Scientist: The target is a phosphopantetheine-containing protein from Cyanophyceae, possibly just one domain: MMLSLEQIQQKSHDVVLEVLPNVTSEELEYDTDLFSIGLDSITAMSLVLTLQETFEVAFETSEISFDNFRTLGNIVELIEKKYTGLSQDAESLSAVN

The starting antibody Fv is: VH: EVKLEESGGGLVQPGGSMKLSCAASGFDFGKYAMDWVRQSPEKGLEWVAEINIKAFDYAIHYAESVKGRFTVSRDDSKSSVYLQMNSLRAEDTGIYYCSGGYFTYWGQGTLVTVSA VL: QVVLTQSPGIMSASPGEKVTITCSASSSLISVYWFQQKPGTSPKLWIYSTSKLISGVPARFRGSGSGTSYSLTISRMEAEDAATYYCQQFSKSPPTFGGGTKLEIK

Where does it sit?

Colleague: Across the target's N-terminal stretch, Met1 to Gln9, and the region from Glu77 to Leu86, with further contacts at Glu56 and Glu91. Every structure and outcome here is a model prediction, not a measurement. Numbering is sequential along each chain, and antibody residues are marked heavy or light; the rest are the target's.

Scientist: Heavy Asn52 grazes Met2, while light Ser91 hydrogen-bonds through its backbone to Ser4 and Glu6. Does mutating heavy asparagine 52 to tyrosine and light serine 91 to histidine reduce affinity?

Colleague: Yes, predicted affinity falls sharply, and no reliable pose emerges. Either larger ring might crowd the target's N-terminus.

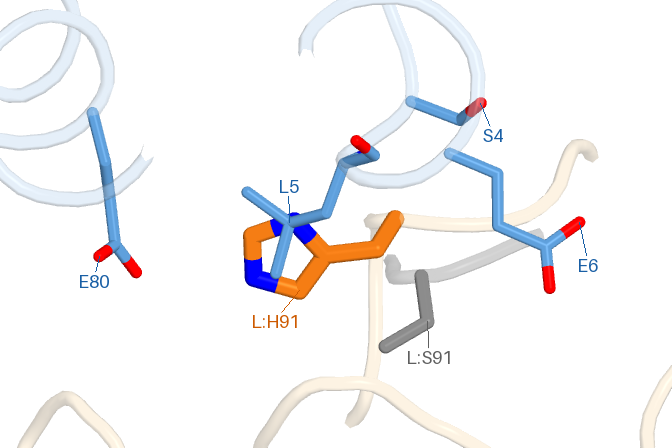
Light serine 91 to histidine, overlaid on the earlier pose near Ser4, Leu5 and Glu6, with the old side chain gray, the new orange and target residues blue. Dashes in these pictures mark polar contacts in a single prediction; the text follows the consensus of the predictions, so the two can differ.

Scientist: Light Ser31 brushes Leu5 and Glu80. Give me a call on light serine 31 to alanine: keep, cut, or indifferent?

Colleague: Indifferent; modelled binding is flat. Alanine still brushes Leu5, and the hydroxyl seems dispensable. The starting design remains the current lead.

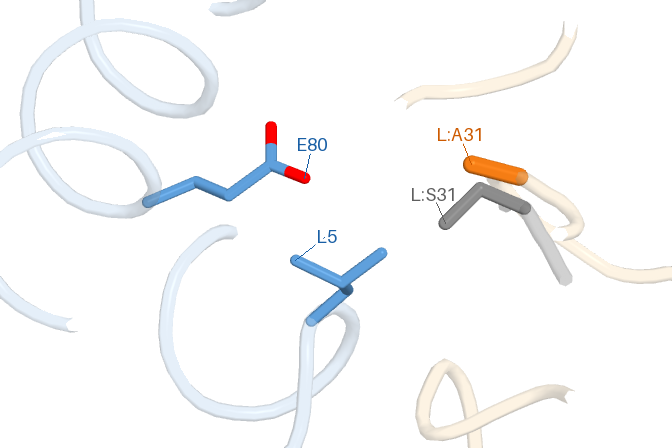
Light serine 31 to alanine, with Leu5 and Glu80.

Scientist: Back to the residues by Met2, Ser4 and Glu6. Would heavy asparagine 52 to glycine with light serine 91 to aspartate make the binder better?

Colleague: Probably, yes; predicted binding improves, and this becomes the current lead. Glycine makes no lasting contact, while aspartate keeps both backbone bonds and packs against Leu5. Heavy Tyr102 gains packing on Leu3, and light Ile30 loses Glu6. Glycine may free up room, but this variant cannot separate the two mutations.

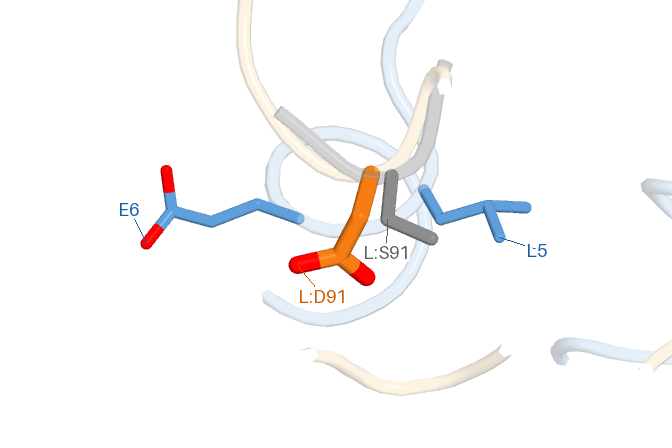
Light serine 91 to aspartate, with Leu5 and Glu6.

Scientist: Heavy Tyr32 rests against Tyr83 and Gly85. Is heavy tyrosine 32 to glutamate favourable or unfavourable?

Colleague: Strongly unfavourable in the prediction, with no dependable pose. A charged carboxylate is probably a poor substitute for the ring's broad packing surface.

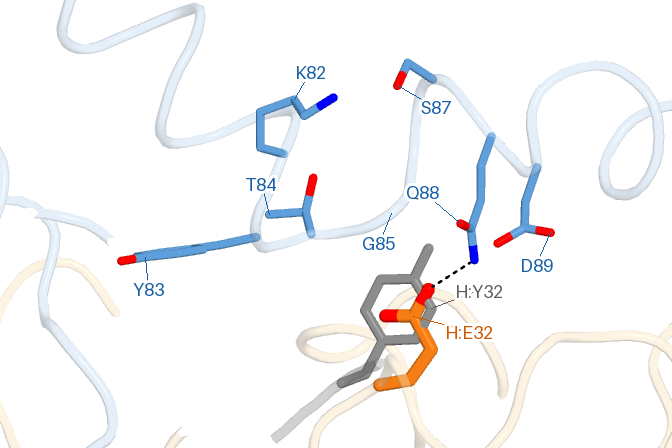
Heavy tyrosine 32 to glutamate, with Tyr83, Thr84 and Gly85.

Scientist: Light Phe90 packs against Leu5 and shares a backbone hydrogen bond with it. What happens if we go with light phenylalanine 90 to tryptophan?

Colleague: Computed binding improves, and the mutation joins the current lead. Tryptophan keeps both interactions and also reaches Met1, Ser4, Ile8 and Glu80. The larger ring likely fills space between the target's two main segments.

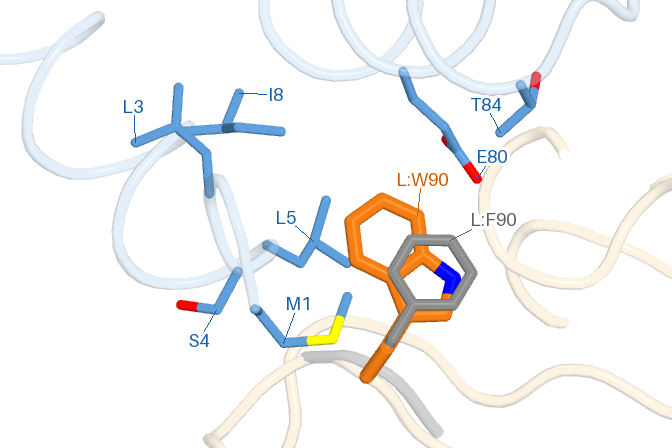
Light phenylalanine 90 to tryptophan, with Met1, Ser4, Leu5, Ile8 and Glu80.

Scientist: Heavy Gly101 skims Tyr83 and Thr84, and light Ser49 hydrogen-bonds to Glu80. Does heavy glycine 101 to methionine with light serine 49 to arginine reduce affinity?

Colleague: Yes, predicted affinity drops steeply. Methionine packs on Thr84, and arginine lies against Glu80 and forms a salt bridge with Glu77. However, light Lys52 loses its own bridge to Glu77, heavy Tyr32 loses Thr84, and heavy Phe56 loses Tyr83. The added bulk may simply displace useful contacts.

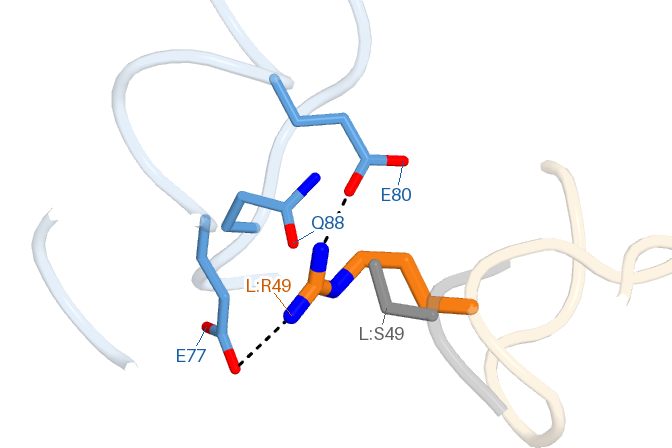
Light serine 49 to arginine, with Glu77 and Glu80.

Scientist: Heavy Ile53 packs against Met2 in the current lead. Keep, cut, or indifferent on heavy isoleucine 53 to tyrosine?

Colleague: Cut; modelled binding worsens. Tyrosine also packs against Met2, so the contacts leave the decline unexplained.

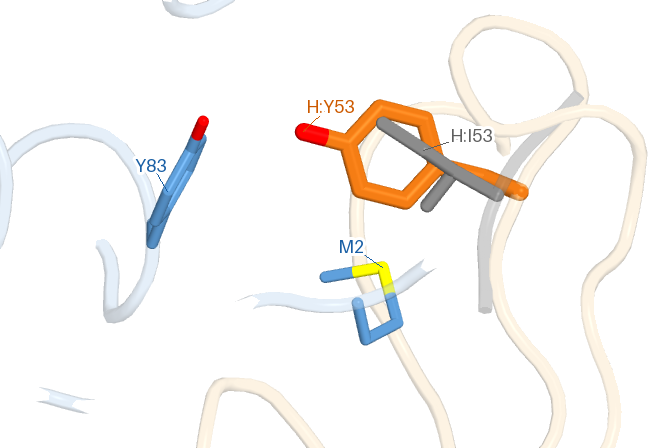
Heavy isoleucine 53 to tyrosine, with Met2 and Tyr83.

Scientist: Heavy Tyr32 now covers Tyr83, Thr84 and Gly85, and light Ile30 touches Leu5 and Gln9. Would heavy tyrosine 32 to isoleucine with light isoleucine 30 to valine help?

Colleague: Probably not; the prediction looks much worse. Isoleucine only grazes Tyr83 and Gly85, and valine loses Gln9. Both shed packing, though the earlier glutamate result makes the missing ring a likely contributor.

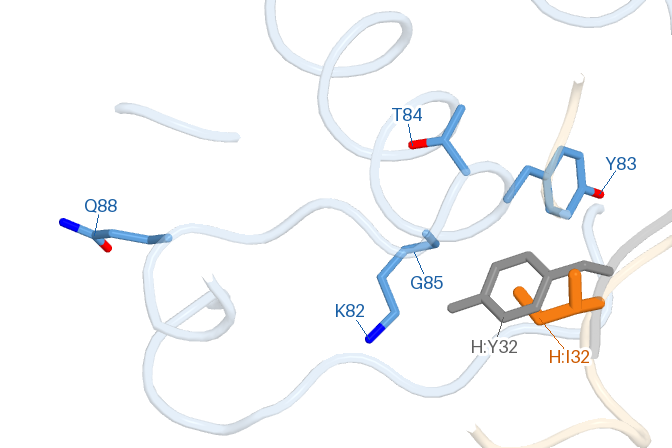
Heavy tyrosine 32 to isoleucine, with Tyr83, Thr84 and Gly85.

Scientist: Light Tyr48, in the framework, lies against Leu86. Is light tyrosine 48 to isoleucine favourable or unfavourable?

Colleague: Unfavourable for predicted binding. Isoleucine still meets Leu86, but light Tyr33 loses packing on Glu80, and small heavy-chain gains at Thr84 and Ser87 don't compensate. The ring may help support the surrounding surface.

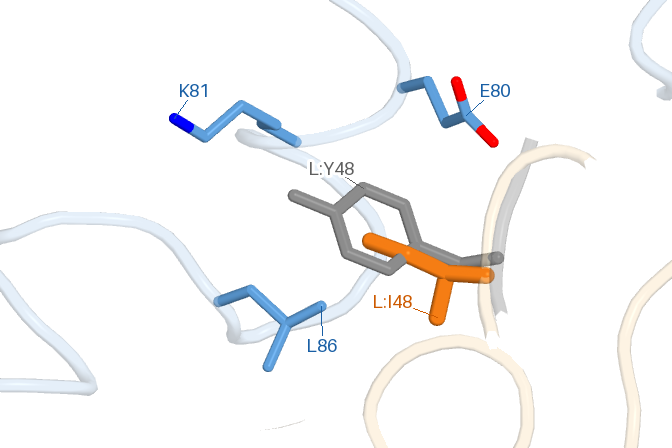
Light tyrosine 48 to isoleucine, with Glu80, Lys81 and Leu86.

Scientist: Heavy Ala55 touches Glu56, and light Ser55 just reaches Leu93. What happens with heavy alanine 55 to arginine and light serine 55 to arginine?

Colleague: Binding is predicted to get much weaker. The heavy arginine packs on Glu56 and hydrogen-bonds to its backbone, while the light one lies against Glu91. Neither forms a salt bridge, but the contacts don't explain so large a loss.

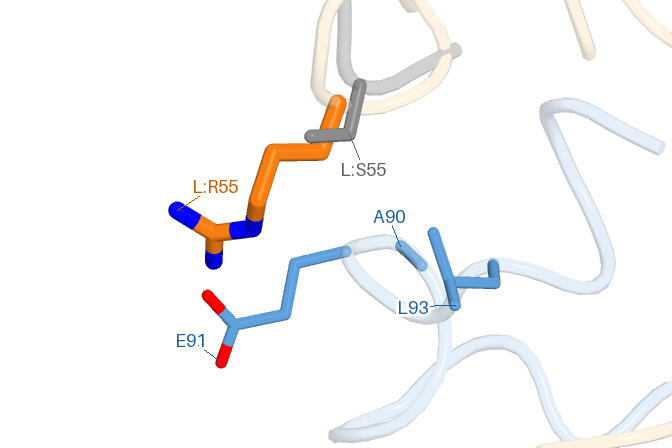
Light serine 55 to arginine, with Ala90, Glu91 and Leu93.

Scientist: Heavy Gly52 now sits at the edge of Met2. Does heavy glycine 52 to alanine reduce affinity?

Colleague: No, computed affinity seems steady. Alanine packs against Met2 while heavy Phe56 loses Tyr83, perhaps an even trade. The current lead keeps glycine.

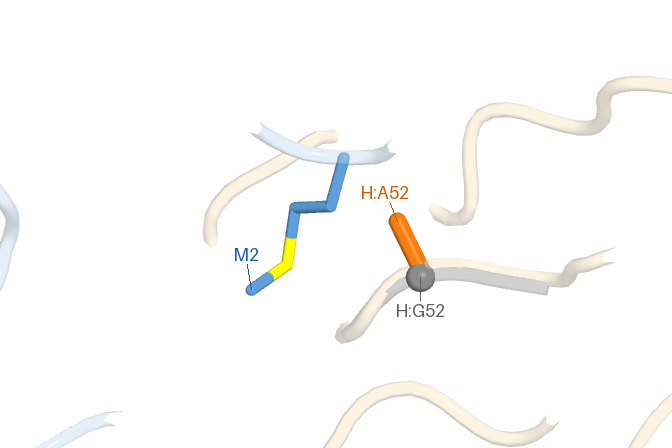
Heavy glycine 52 to alanine, with Met2.

Scientist: That glycine grazes Met2, and light Ser93 grazes Met1 and Ser4. What's your call on heavy glycine 52 to lysine with light serine 93 to asparagine?

Colleague: Cut; predicted binding worsens greatly, and the pose becomes uncertain. A long, charged lysine may fit badly beside hydrophobic Met2, though the asparagine could also be responsible.

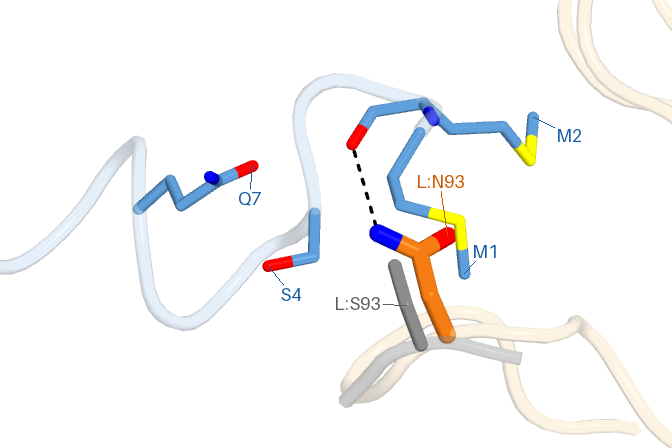
Light serine 93 to asparagine, with Met1, Met2, Ser4 and Gln7.

Scientist: Heavy Tyr102 packs against Met1, Met2, Leu3 and Tyr83, and hydrogen-bonds to the Leu3 backbone. Would heavy tyrosine 102 to leucine help, together with heavy glycine 52 to isoleucine beside Met2?

Colleague: Probably not; it looks worse in the model. Both new residues touch Leu3, and leucine also meets Thr84, but tyrosine's hydrogen bond is gone, as is heavy Glu50's bond to the Met2 backbone. New packing on Met2 from heavy His61 and light Ser93 apparently cannot replace them.

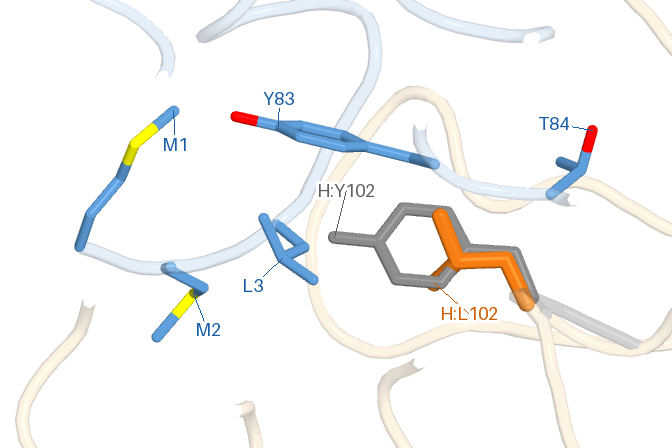
Heavy tyrosine 102 to leucine, with Met1, Met2, Leu3, Tyr83 and Thr84.

Scientist: Heavy Gly101 lightly touches Tyr83 and Thr84, and heavy Phe103 lightly touches Met1. Is heavy glycine 101 to serine with heavy phenylalanine 103 to leucine favourable or unfavourable?

Colleague: Predicted to be very unfavourable, without a trustworthy pose. Such faint contacts don't explain that; either residue may shape the loop that presents heavy Tyr102.

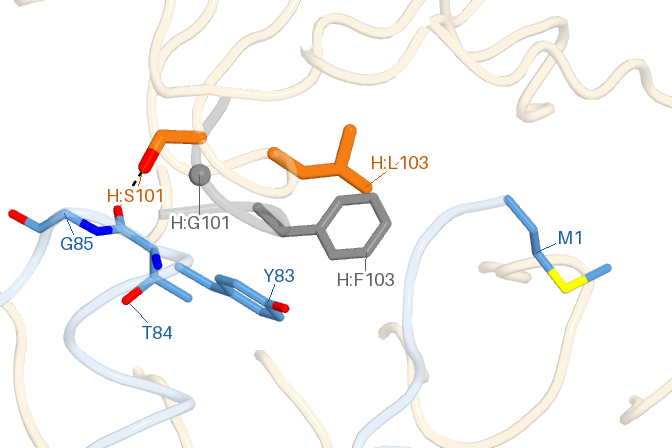
Heavy glycine 101 to serine and heavy phenylalanine 103 to leucine, with Met1, Tyr83, Thr84 and Gly85.

Scientist: Heavy Tyr102 spans Met1 to Leu3 and Tyr83, while light Trp90 contacts Met1, Ser4, Leu5, Ile8 and Glu80. What happens with heavy tyrosine 102 to threonine and light tryptophan 90 to arginine?

Colleague: Modelled binding gets far weaker, and no convincing pose remains. Replacing two central rings with polar side chains probably strips away much of the hydrophobic packing.

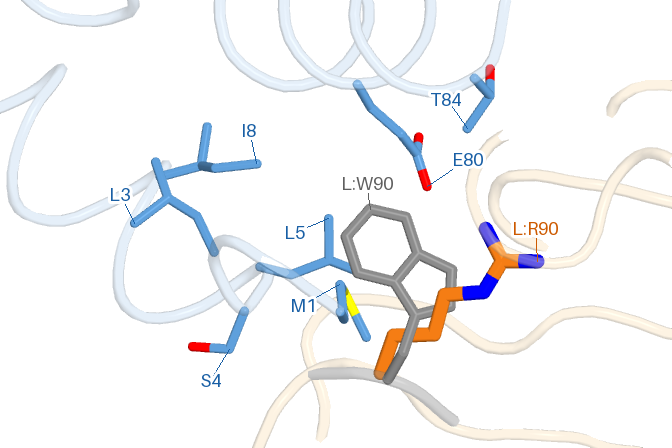
Light tryptophan 90 to arginine, with Met1, Ser4, Leu5, Ile8 and Glu80.

Scientist: Heavy Thr104 hydrogen-bonds to the Thr84 backbone and packs against Leu86. Does heavy threonine 104 to leucine reduce affinity?

Colleague: Yes, expected affinity falls a long way. Leucine packs against Gly85 and Leu86 but has no hydroxyl, which probably leaves the Thr84 backbone without its partner.

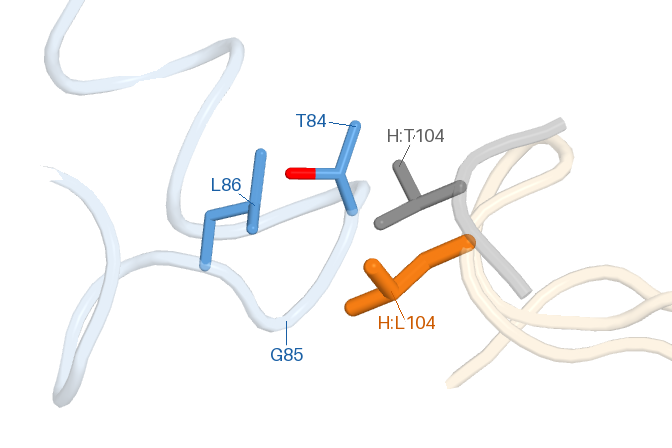
Heavy threonine 104 to leucine, with Thr84, Gly85 and Leu86.

Scientist: Light Asp91 makes backbone hydrogen bonds to Ser4 and Glu6. Keep, cut, or indifferent on light aspartate 91 to serine?

Colleague: Keep; predicted binding improves, making this the current lead. Both bonds persist, light Ile30 and light Lys92 gain packing on Glu6, and light Trp90 reaches Thr84. Removing a negative charge beside Glu6 plausibly helps. Since this restores the original serine, the earlier paired gain probably came from heavy Gly52.

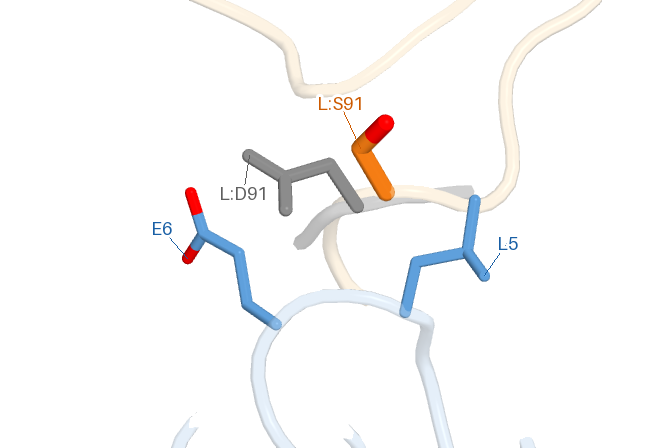
Light aspartate 91 to serine, with Leu5 and Glu6.

Scientist: Which design comes out best overall?

Colleague: That one, carrying heavy asparagine 52 to glycine and light phenylalanine 90 to tryptophan. It is predicted to bind far better than the start, with a confidently modelled interface: VH: EVKLEESGGGLVQPGGSMKLSCAASGFDFGKYAMDWVRQSPEKGLEWVAEIGIKAFDYAIHYAESVKGRFTVSRDDSKSSVYLQMNSLRAEDTGIYYCSGGYFTYWGQGTLVTVSA VL: QVVLTQSPGIMSASPGEKVTITCSASSSLISVYWFQQKPGTSPKLWIYSTSKLISGVPARFRGSGSGTSYSLTISRMEAEDAATYYCQQWSKSPPTFGGGTKLEIK

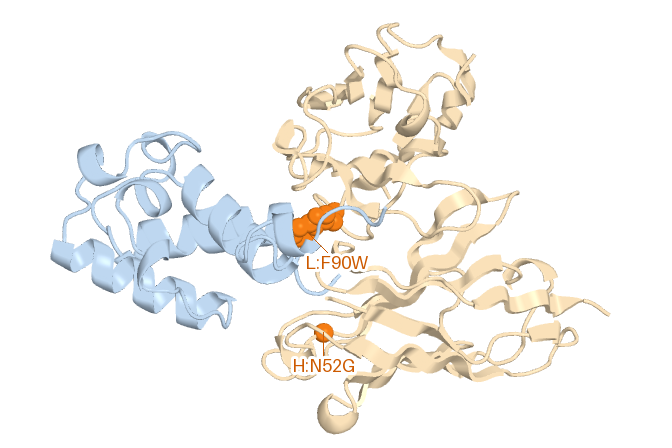
The whole final complex, with the target pale blue, the binder pale orange and side chains that differ from the start as orange spheres.

Scientist: So what does this target want from a binder?

Colleague: The predictions favour aromatic rings at the centre: light Trp90 against Leu5 and Ile8, heavy Tyr102 between the N-terminus and Tyr83, and heavy Tyr32 over Tyr83 to Gly85. Beside Leu86, they favour light Tyr48 and heavy Thr104, whose hydroxyl can bond to the Thr84 backbone. Heavy 52 does best as glycine or alanine, and light 91 as a small, neutral serine.

The best model also keeps heavy Glu50 bonded to the Met2 backbone, light Tyr33 and light Ser49 bonded to Glu80, and light Lys52 and light Lys92 paired with Glu77 and Glu6. The predictions argue against removing those rings or putting a negative charge beside Glu6. They also suggest caution with bulk at heavy 52 and 53, changes flanking heavy Tyr102, and arginines near the target's glutamates, although most of that evidence comes from paired mutations.